How does a small protein grip a surface that is both greasy and charged? Our target, a HAD family hydrolase from TACK group archaea, offers helices studded with leucine, valine and isoleucine among serines and charged residues. Covering the greasy atoms is favorable, but polar groups that give up water need new partners.

The target reads: MIKAVFVDFWRTLVAPRVSEDEYFAFRAKCLAEALMEFGYTFDFNRVLSAHKSSRRICDAVRESYFIEVPLDLELKVFLSLLDVYERGQNFMASLRNAYMRPLFNLTSTVDGAYSFLKNVRGMGFMVGLISNVYTDLEVFDVLKRYGLYDFFDSMVLSCIVGFRKPRSDIFKFALNSLHVNPDEAVMVGDDYNADIMGALNIGMKAIWFTNDHSVEYPFKADNFNSILNIIVDFSRNHHSLPSS

Our starting minibinder, 69 residues long, reads: MSELERFFREALRRAFGFSDEEAEDFVRRFRSFVKNLDDLSPREYVQAFILFLAVNDGVDFDPLERLLR

Predicted structure:
């Protein structure tokens, strides 16, 4: 019996309205502006280069070990590459705000996300978030801005638990947070390896939110109405299970 | 880079209580990790080491960065 639906954040519920290059460049600009407000003036290309280098170094950790590098650590790498050693609370908060500015300015909800979460709750499922993110507060704030925050019974963020999808650790935390077994839960996400393979490896069901036709996986869809139908089908397939 | 690695071994032993074997093992794991990163400058190499230590052993970034810069 399915009791809980877990959903990814990035590119599943909230997605950029611009190209990744534009998103990245806007972040570097915001970082340069925050530095200038605190008296640190650099050529833009130096700021952009430091941002790229710190991101590359941090992403190597994230991708090789699936251990999360929280935003403040990435910012410390970034600042050290610029020979900036200030660590005051207001300064770091300004840089965190600048780093996360594109999340507020350059994103929108994915079509159907609000109705999907409303419908899943209306059918009596618990709803959880499982997301690989570098910060918690800004993610909560953008979910509140988009009216999605109150749908969640649980939010499991990699920056809080320390481990990233597809590691089993983060999925186990999520299952425990709602007191459900793996076979009572469904993961919905856009990343095949992180979301789908991660969930399947611990015995959860998984639905791939994608328009990709090149990888064979039977439970995929490119719209939330179809995803909802697959969730219902998973619940119906359990109607005969009291005998097994 | 070998001079930096010798310095890293000493920092691990003195600041974090690593044995000689533990420090050597850690530096070996770090060397393997950084092979996946193309063309790190010496500064980038130091920052990668500090980050690697911070995430693997829960070590505070800023004191070690100050020591190693």
């Amino acid at each position: 019996m399915i009791k809980a639906v877990f959903v990814d954040f990035w590119r599943t519920l909230v997605a950029p309205r611009v190209s990744e290059d534009e998103y990245f460049a806007f972040r570097a600009k915001c970082l340069a502006e925050a530095l200038m407000e605190f008296g640190y003036t650099f050529d833009f290309n130096r700021v952009l280069s430091a941002h790229k280098s710190s991101r590359r170094i941090c992403d190597a950790v994230r991708e090789s070990y699936f251990i999360e590098v929280p935003l403040d650590l990435e910012l410390k790498v970034f600042l050290s590459l610029l020979d900036v050693y200030e660590r005051g609370q207001n300064f770091m908060a300004s840089l965190r705000n600048a780093y996360m500015r594109p999340l507020f300015n350059l994103t929108s909800t994915v079509d159907g996300a609000y109705s999907f979460l409303k419908n899943v709750r209306g059918m009596g499922f618990m709803v959880g978030l499982i997301s690989n993110v570098y910060t918690d507060l800004e993610v909560f704030d953008v979910l509140k801005r988009y009216g999605l925050y109150d749908f969640f019974d649980s939010m499991v963020l990699s920056c809080i638990v320390g481990f990233r999808k597809p590691r089993s650790d983060i999925f186990k935390f999520a299952l425990n947070s709602l007191h459900v077994n793996p076979d009572e839960a469904v993961m919905v996400g856009d990343d095949y390896n992180a979301d789908i393979m991660g969930a399947l490896n611990i015995g959860m069901k998984a639905i791939w939110f994608t328009n990709d036709h090149s990888v064979e996986y039977p439970f995929k869809a490119d719209n939330f109405n179809s995803i909802l139908n697959i969730i219902v089908d998973f619940s119906r397939n359990h109607h005969s299970l009291p005998s097994s | 880079m070998s001079e930096l690695e010798r310095f890293f071994r000493e920092a691990l032993r003195r600041a974090f209580g690593f044995s000689d074997e533990e420090a050597e093992d850690f530096v070996r794991r770090f060397r393997s990790f950084v092979k996946n990163l193309d063309d790190l400058s010496p500064r980038e190499y130091v920052q990668a080491f500090i980050l690697f230590l911070a995430v693997n052993d829960g070590v505070d970034f800023d004191p070690l960065e100050r020591l190693l810069r």

Every structure here is computed, and every verdict on binding comes from those models rather than from measurement. Edits are always to the binder, and each round is compared with the working design, the best so far.

Were the binder to carry F33->L, N56->Q and E65->D, how would it fare?

Prediction: likely better, and all three edits enter the working design. L33 in helix 2 keeps phenylalanine's contacts with target A60, V61 and Y65 and adds S64. D65 in helix 4 trades packing on target Y85 for a hydrogen bond to S80, while Q56 still only grazes target I67. We cannot apportion the credit.

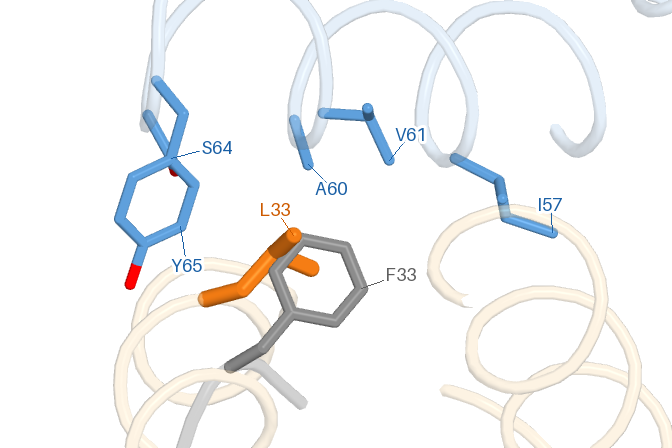
F33->L beside target A60, V61, S64 and Y65, with the old side chain gray, the new orange and target residues blue. In every panel, a dashed line is a polar contact in that particular model; the text goes by what most predictions agree on, which may be fewer bonds.

If L33->P and R43->N were made, would predicted binding suffer?

Prediction: yes, badly, and no reliable complex emerges. Proline probably disrupts helix 2. In helix 3, R43 hydrogen-bonds to target Y85 and the S80 backbone and pairs with D83, a salt bridge that neutral asparagine cannot make.

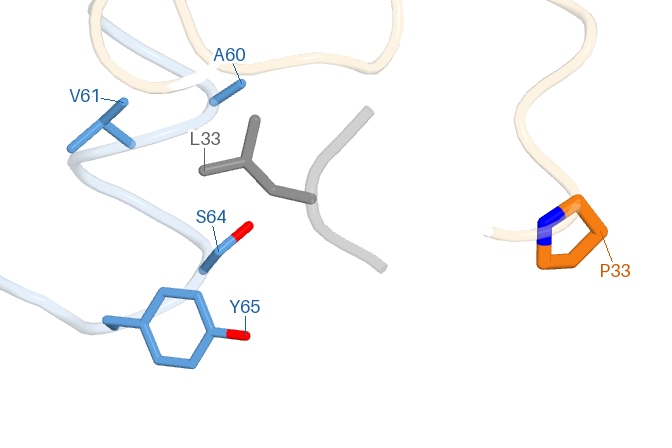
L33->P overlaid on the earlier pose, near target A60, V61, S64 and Y65.

A quick check on D38->E and D65->S: gain, loss or wash?

Prediction: a wash, so the working design stays. Binder loop position 38 loses its backbone hydrogen bond to target R56, and S65 merely brushes target S80. New packing by binder A48, L51 and V55 may compensate.

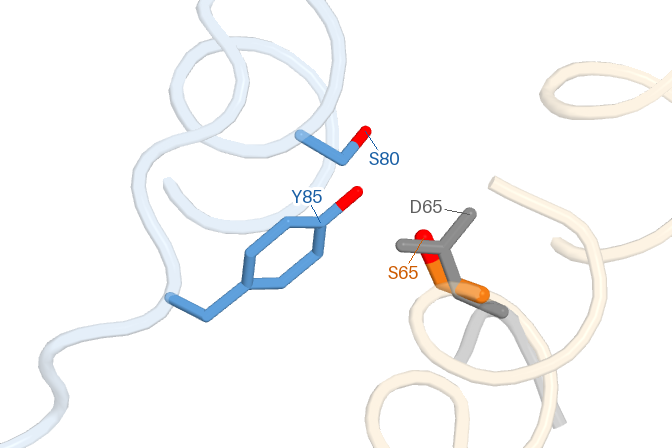
D65->S near target S80 and Y85.

How would a binder with E44->Q and Q56->N fare?

Prediction: likely far worse, with no trustworthy pose. E44 in helix 3 hydrogen-bonds to target S53 and lies against I57. Since the starting design docks with N56, suspicion falls on removing the glutamate's charge near target R56.

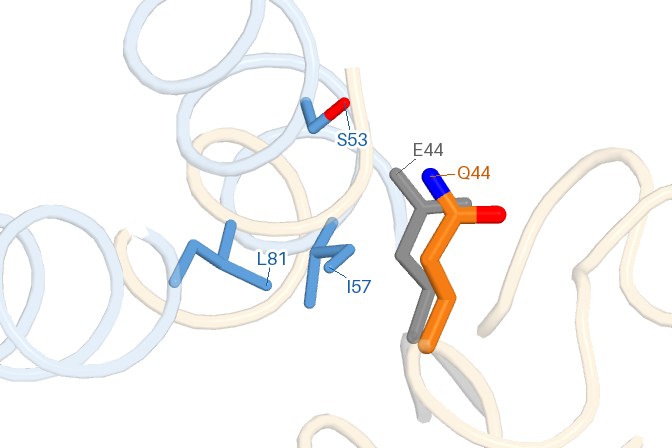
E44->Q overlaid on the earlier pose, near target S53, I57 and L81.

Would D65->E with R69->A be expected to hurt binding?

Prediction: yes, binding suffers. E65 keeps the bond to target S80 and adds Y85 packing and a salt bridge to R87. But the binder's terminal residue loses its own hold on Y85, and binder Q47 its bond to S80. An extra salt bridge guarantees nothing.

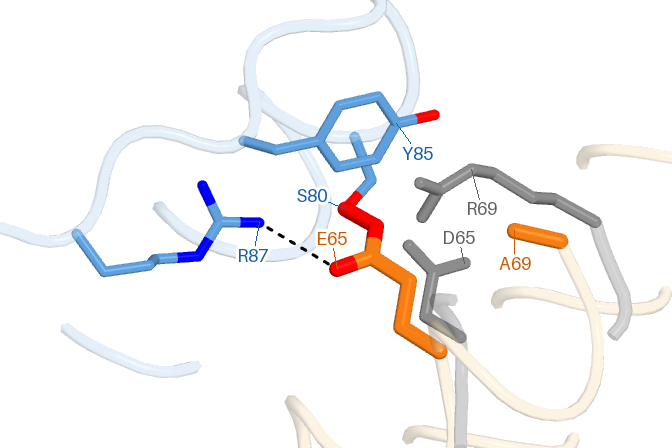
D65->E and R69->A with target S80, Y85 and R87.

Gain, loss or wash for D38->Q with R43->G?

Prediction: a loss, with the docking uncertain. Glycine has no side chain to reach target D83 and may loosen helix 3. That seems likelier to matter than the loop edit, since D38 bonds to target R56 through backbone.

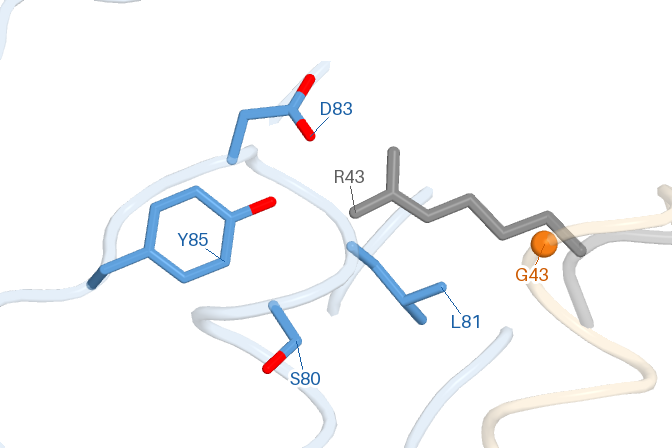
R43->G near target S80, L81, D83 and Y85.

Suppose the binder carries D62->A and D65->N: how does it compare?

Prediction: likely far worse, and the model cannot place it reliably. Both edits remove negative charge from helix 4. D62 bridges target K76 and R87, and is the stronger suspect because a neutral serine at binder position 65 was tolerated.

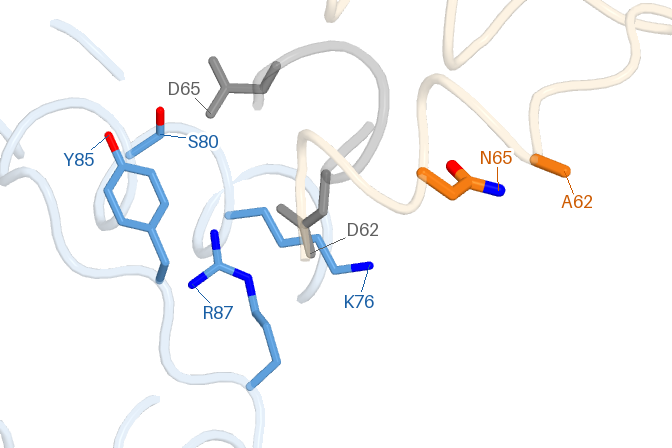
D62->A and D65->N overlaid on the earlier pose, near target K76, S80, Y85 and R87.

If we make L40->E and R43->A, does modelled binding suffer?

Prediction: yes, severely, leaving no dependable pose. The binder's loop residue L40 only skims target R56, while alanine removes the partner of target D83. Losing that positive charge again looks costly, though it never happens alone.

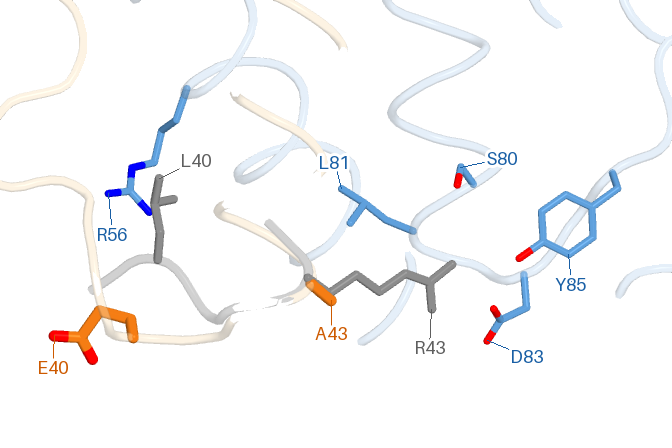
R43->A and L40->E overlaid on the earlier pose, near target R56, S80, L81, D83 and Y85.

What about L33->E with F61->M: gain, loss or wash?

Prediction: a large loss, without a credible complex. Glutamate brings a charge where leucine covers nonpolar target A60 and V61. In helix 4, flexible methionine may not replace the broad ring resting on target L73, K76 and V77.

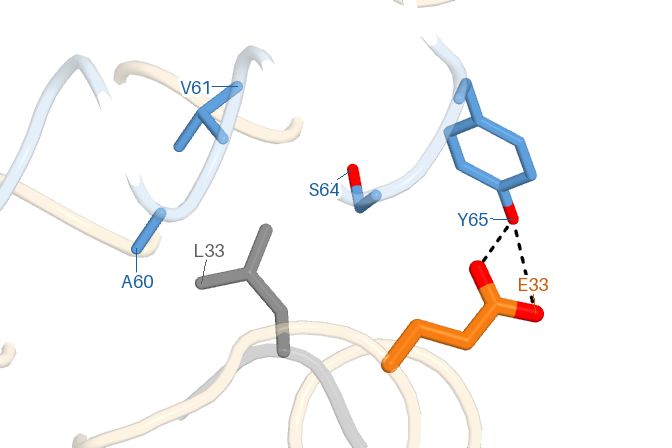
L33->E near target A60, V61, S64 and Y65.

Were the binder given L40->W and L51->F, how would it do?

Prediction: likely far worse, with its placement unresolved. L51 in helix 3 nestles among target I57, C58, V61 and L73. A rigid ring may crowd that space, although tryptophan could also disturb the binder's loop.

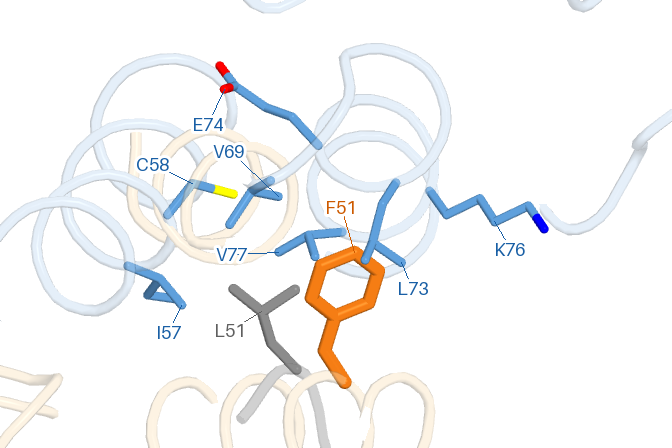
L51->F overlaid on the earlier pose, near target I57, C58, L73 and V77.

Should we expect R29->Q and L51->E to weaken binding?

Prediction: yes, greatly, and no convincing pose remains. R29 in helix 2 lies against target Y65 and shares a backbone hydrogen bond with it. The likelier trouble is E51, which would bury a charge in the target's hydrophobic patch.

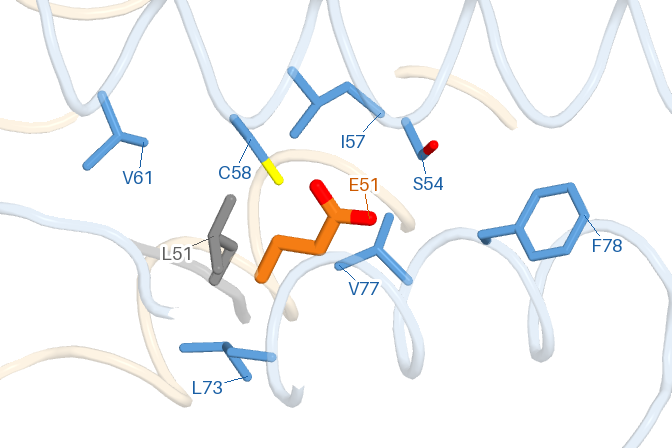
L51->E overlaid on the earlier pose, near target I57, V61, L73 and V77.

Is N36->L with R43->K a gain, a loss or a wash?

Prediction: a large gain, and both edits join the working design. K43 keeps the links to target D83 and the S80 backbone, exchanging the Y85 hydrogen bond for packing on L81. L36 makes no stable target contact here but may firm up helix 2, and neighboring L37 now lies against target R56 and I57. Either edit could be responsible.

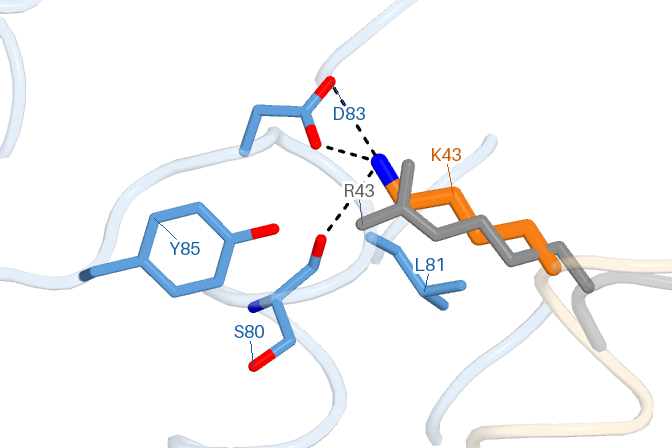
R43->K with target S80, L81, D83 and Y85.

How would R29->Q with E44->D compare with this working design?

Prediction: likely far worse, with no reliable docking. Aspartate keeps the charge but may fall short of target S53 and I57. Glutamine could also weaken the binder's packing on target Y65, so the blame stays unresolved.

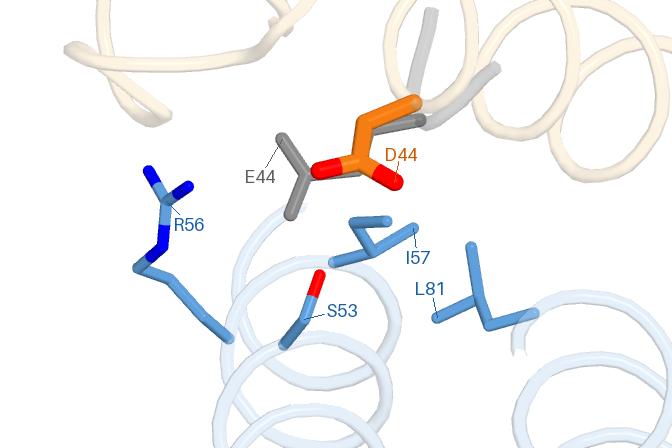
E44->D overlaid on the earlier pose, near target S53, R56, I57 and L81.

With S2->E and L51->A, would predicted binding suffer?

Prediction: yes, heavily. Position 2 in helix 1 stays clear of the target. L51 fits against target I57, C58, V61, V69, L73 and V77, whereas alanine only grazes that patch, probably leaving a hollow. Larger, charged and smaller replacements all point toward leucine's particular fit.

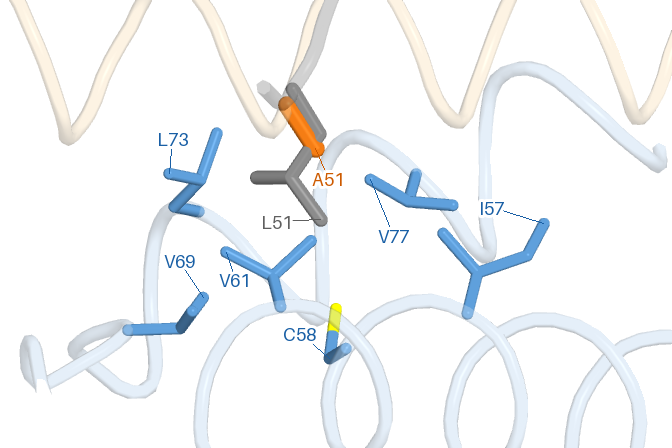
L51->A among target I57, C58, V61, V69, L73 and V77.

And D38->P with L67->A: gain, loss or wash?

Prediction: a gain, and the working design takes both. P38 keeps the backbone hydrogen bond to target R56, while binder position 67 in helix 4 has no lasting contact before or after. The contacts do not explain this; perhaps proline steadies the loop.

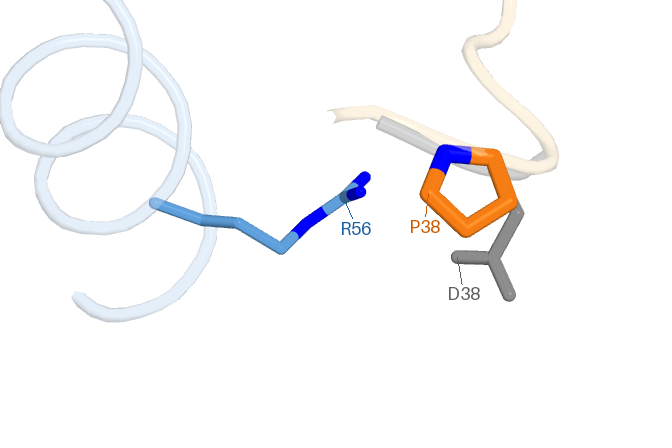
D38->P beside target R56.

Were we to combine E44->Y, Q47->N and D62->W, how would the binder fare?

Prediction: likely far worse, with no settled pose. Bulky rings replace the acids that engage target S53, K76 and R87, and the shorter N47 may no longer reach target L81. Any of these could be responsible.

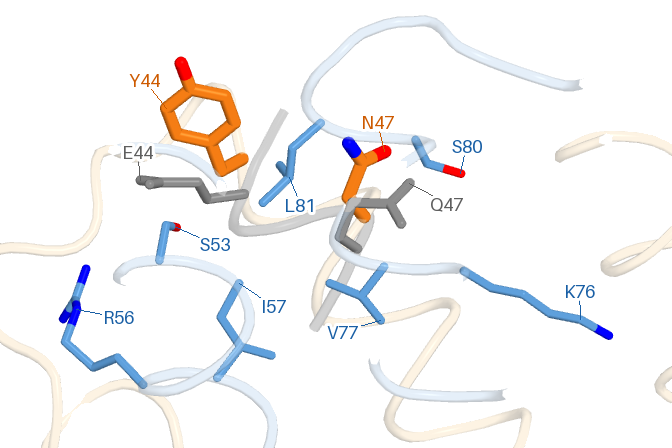
Q47->N and E44->Y overlaid on the earlier pose, near target S53, I57, S80 and L81.

Would F7->K and V55->A cost us predicted binding?

Prediction: yes, binding suffers. V55 in helix 3 rests on target V61 and I67, which alanine hardly reaches. Position 7 stays off the target, but lysine there might unsettle the binder's own fold.

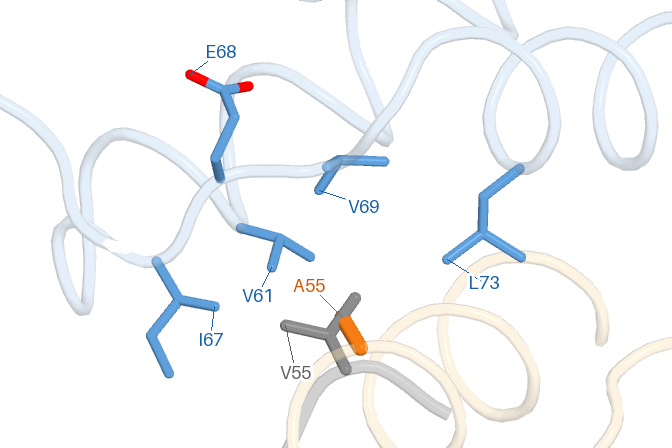
V55->A near target V61, I67, V69 and L73.

Take L33->T, F61->M and D62->E: gain, loss or wash?

Prediction: a large loss. T33 keeps target V61 but swaps A60 for S64. M61 and E62 both lose steady contact, giving up the packing on target L73 and V77 and the bridges to K76 and R87. Even conservative-looking edits can together undo helix 4's hold.

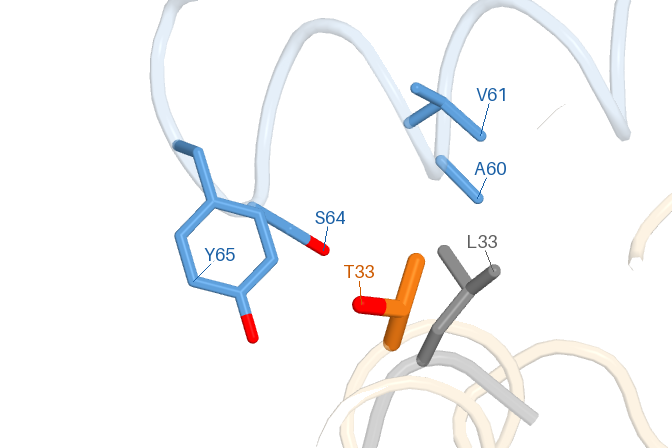
L33->T near target A60, V61, S64 and Y65.

The best design overall is the one made with D38->P and L67->A, also carrying L33, L36, K43, Q56 and D65. It is predicted to bind far better than the start, with a confidently modelled interface in which L36 now touches target A60.

Its sequence is: MSELERFFREALRRAFGFSDEEAEDFVRRFRSLVKLLPDLSPKEYVQAFILFLAVQDGVDFDPLDRALR

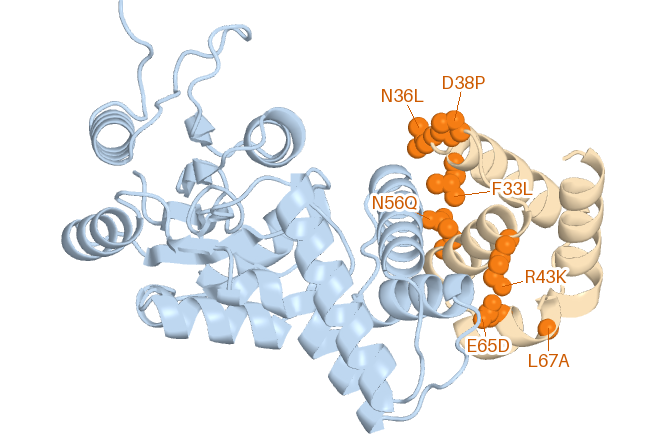
The final complex, with the target pale blue, the binder pale orange and side chains that differ from the start as orange spheres.

So what does this target want? Remembering that edits came in groups, the predictions favor a fitted hydrophobic center: binder L51 in the patch around target I57, V61 and L73, flanked by L33, L37, F52 and V55, with aromatic F61 over target L73 and V77. Around it they favor a positive residue at binder position 43, best seen as lysine, for target D83, glutamate at 44 for target S53, and aspartate at 62 for target K76 and R87. Binder positions 38 and 65 look more forgiving, with proline and aspartate in the best design. The models argue against putting charge or proline at 33, charging or resizing 51, shrinking 55, and stripping the charges at 43, 44 and 62.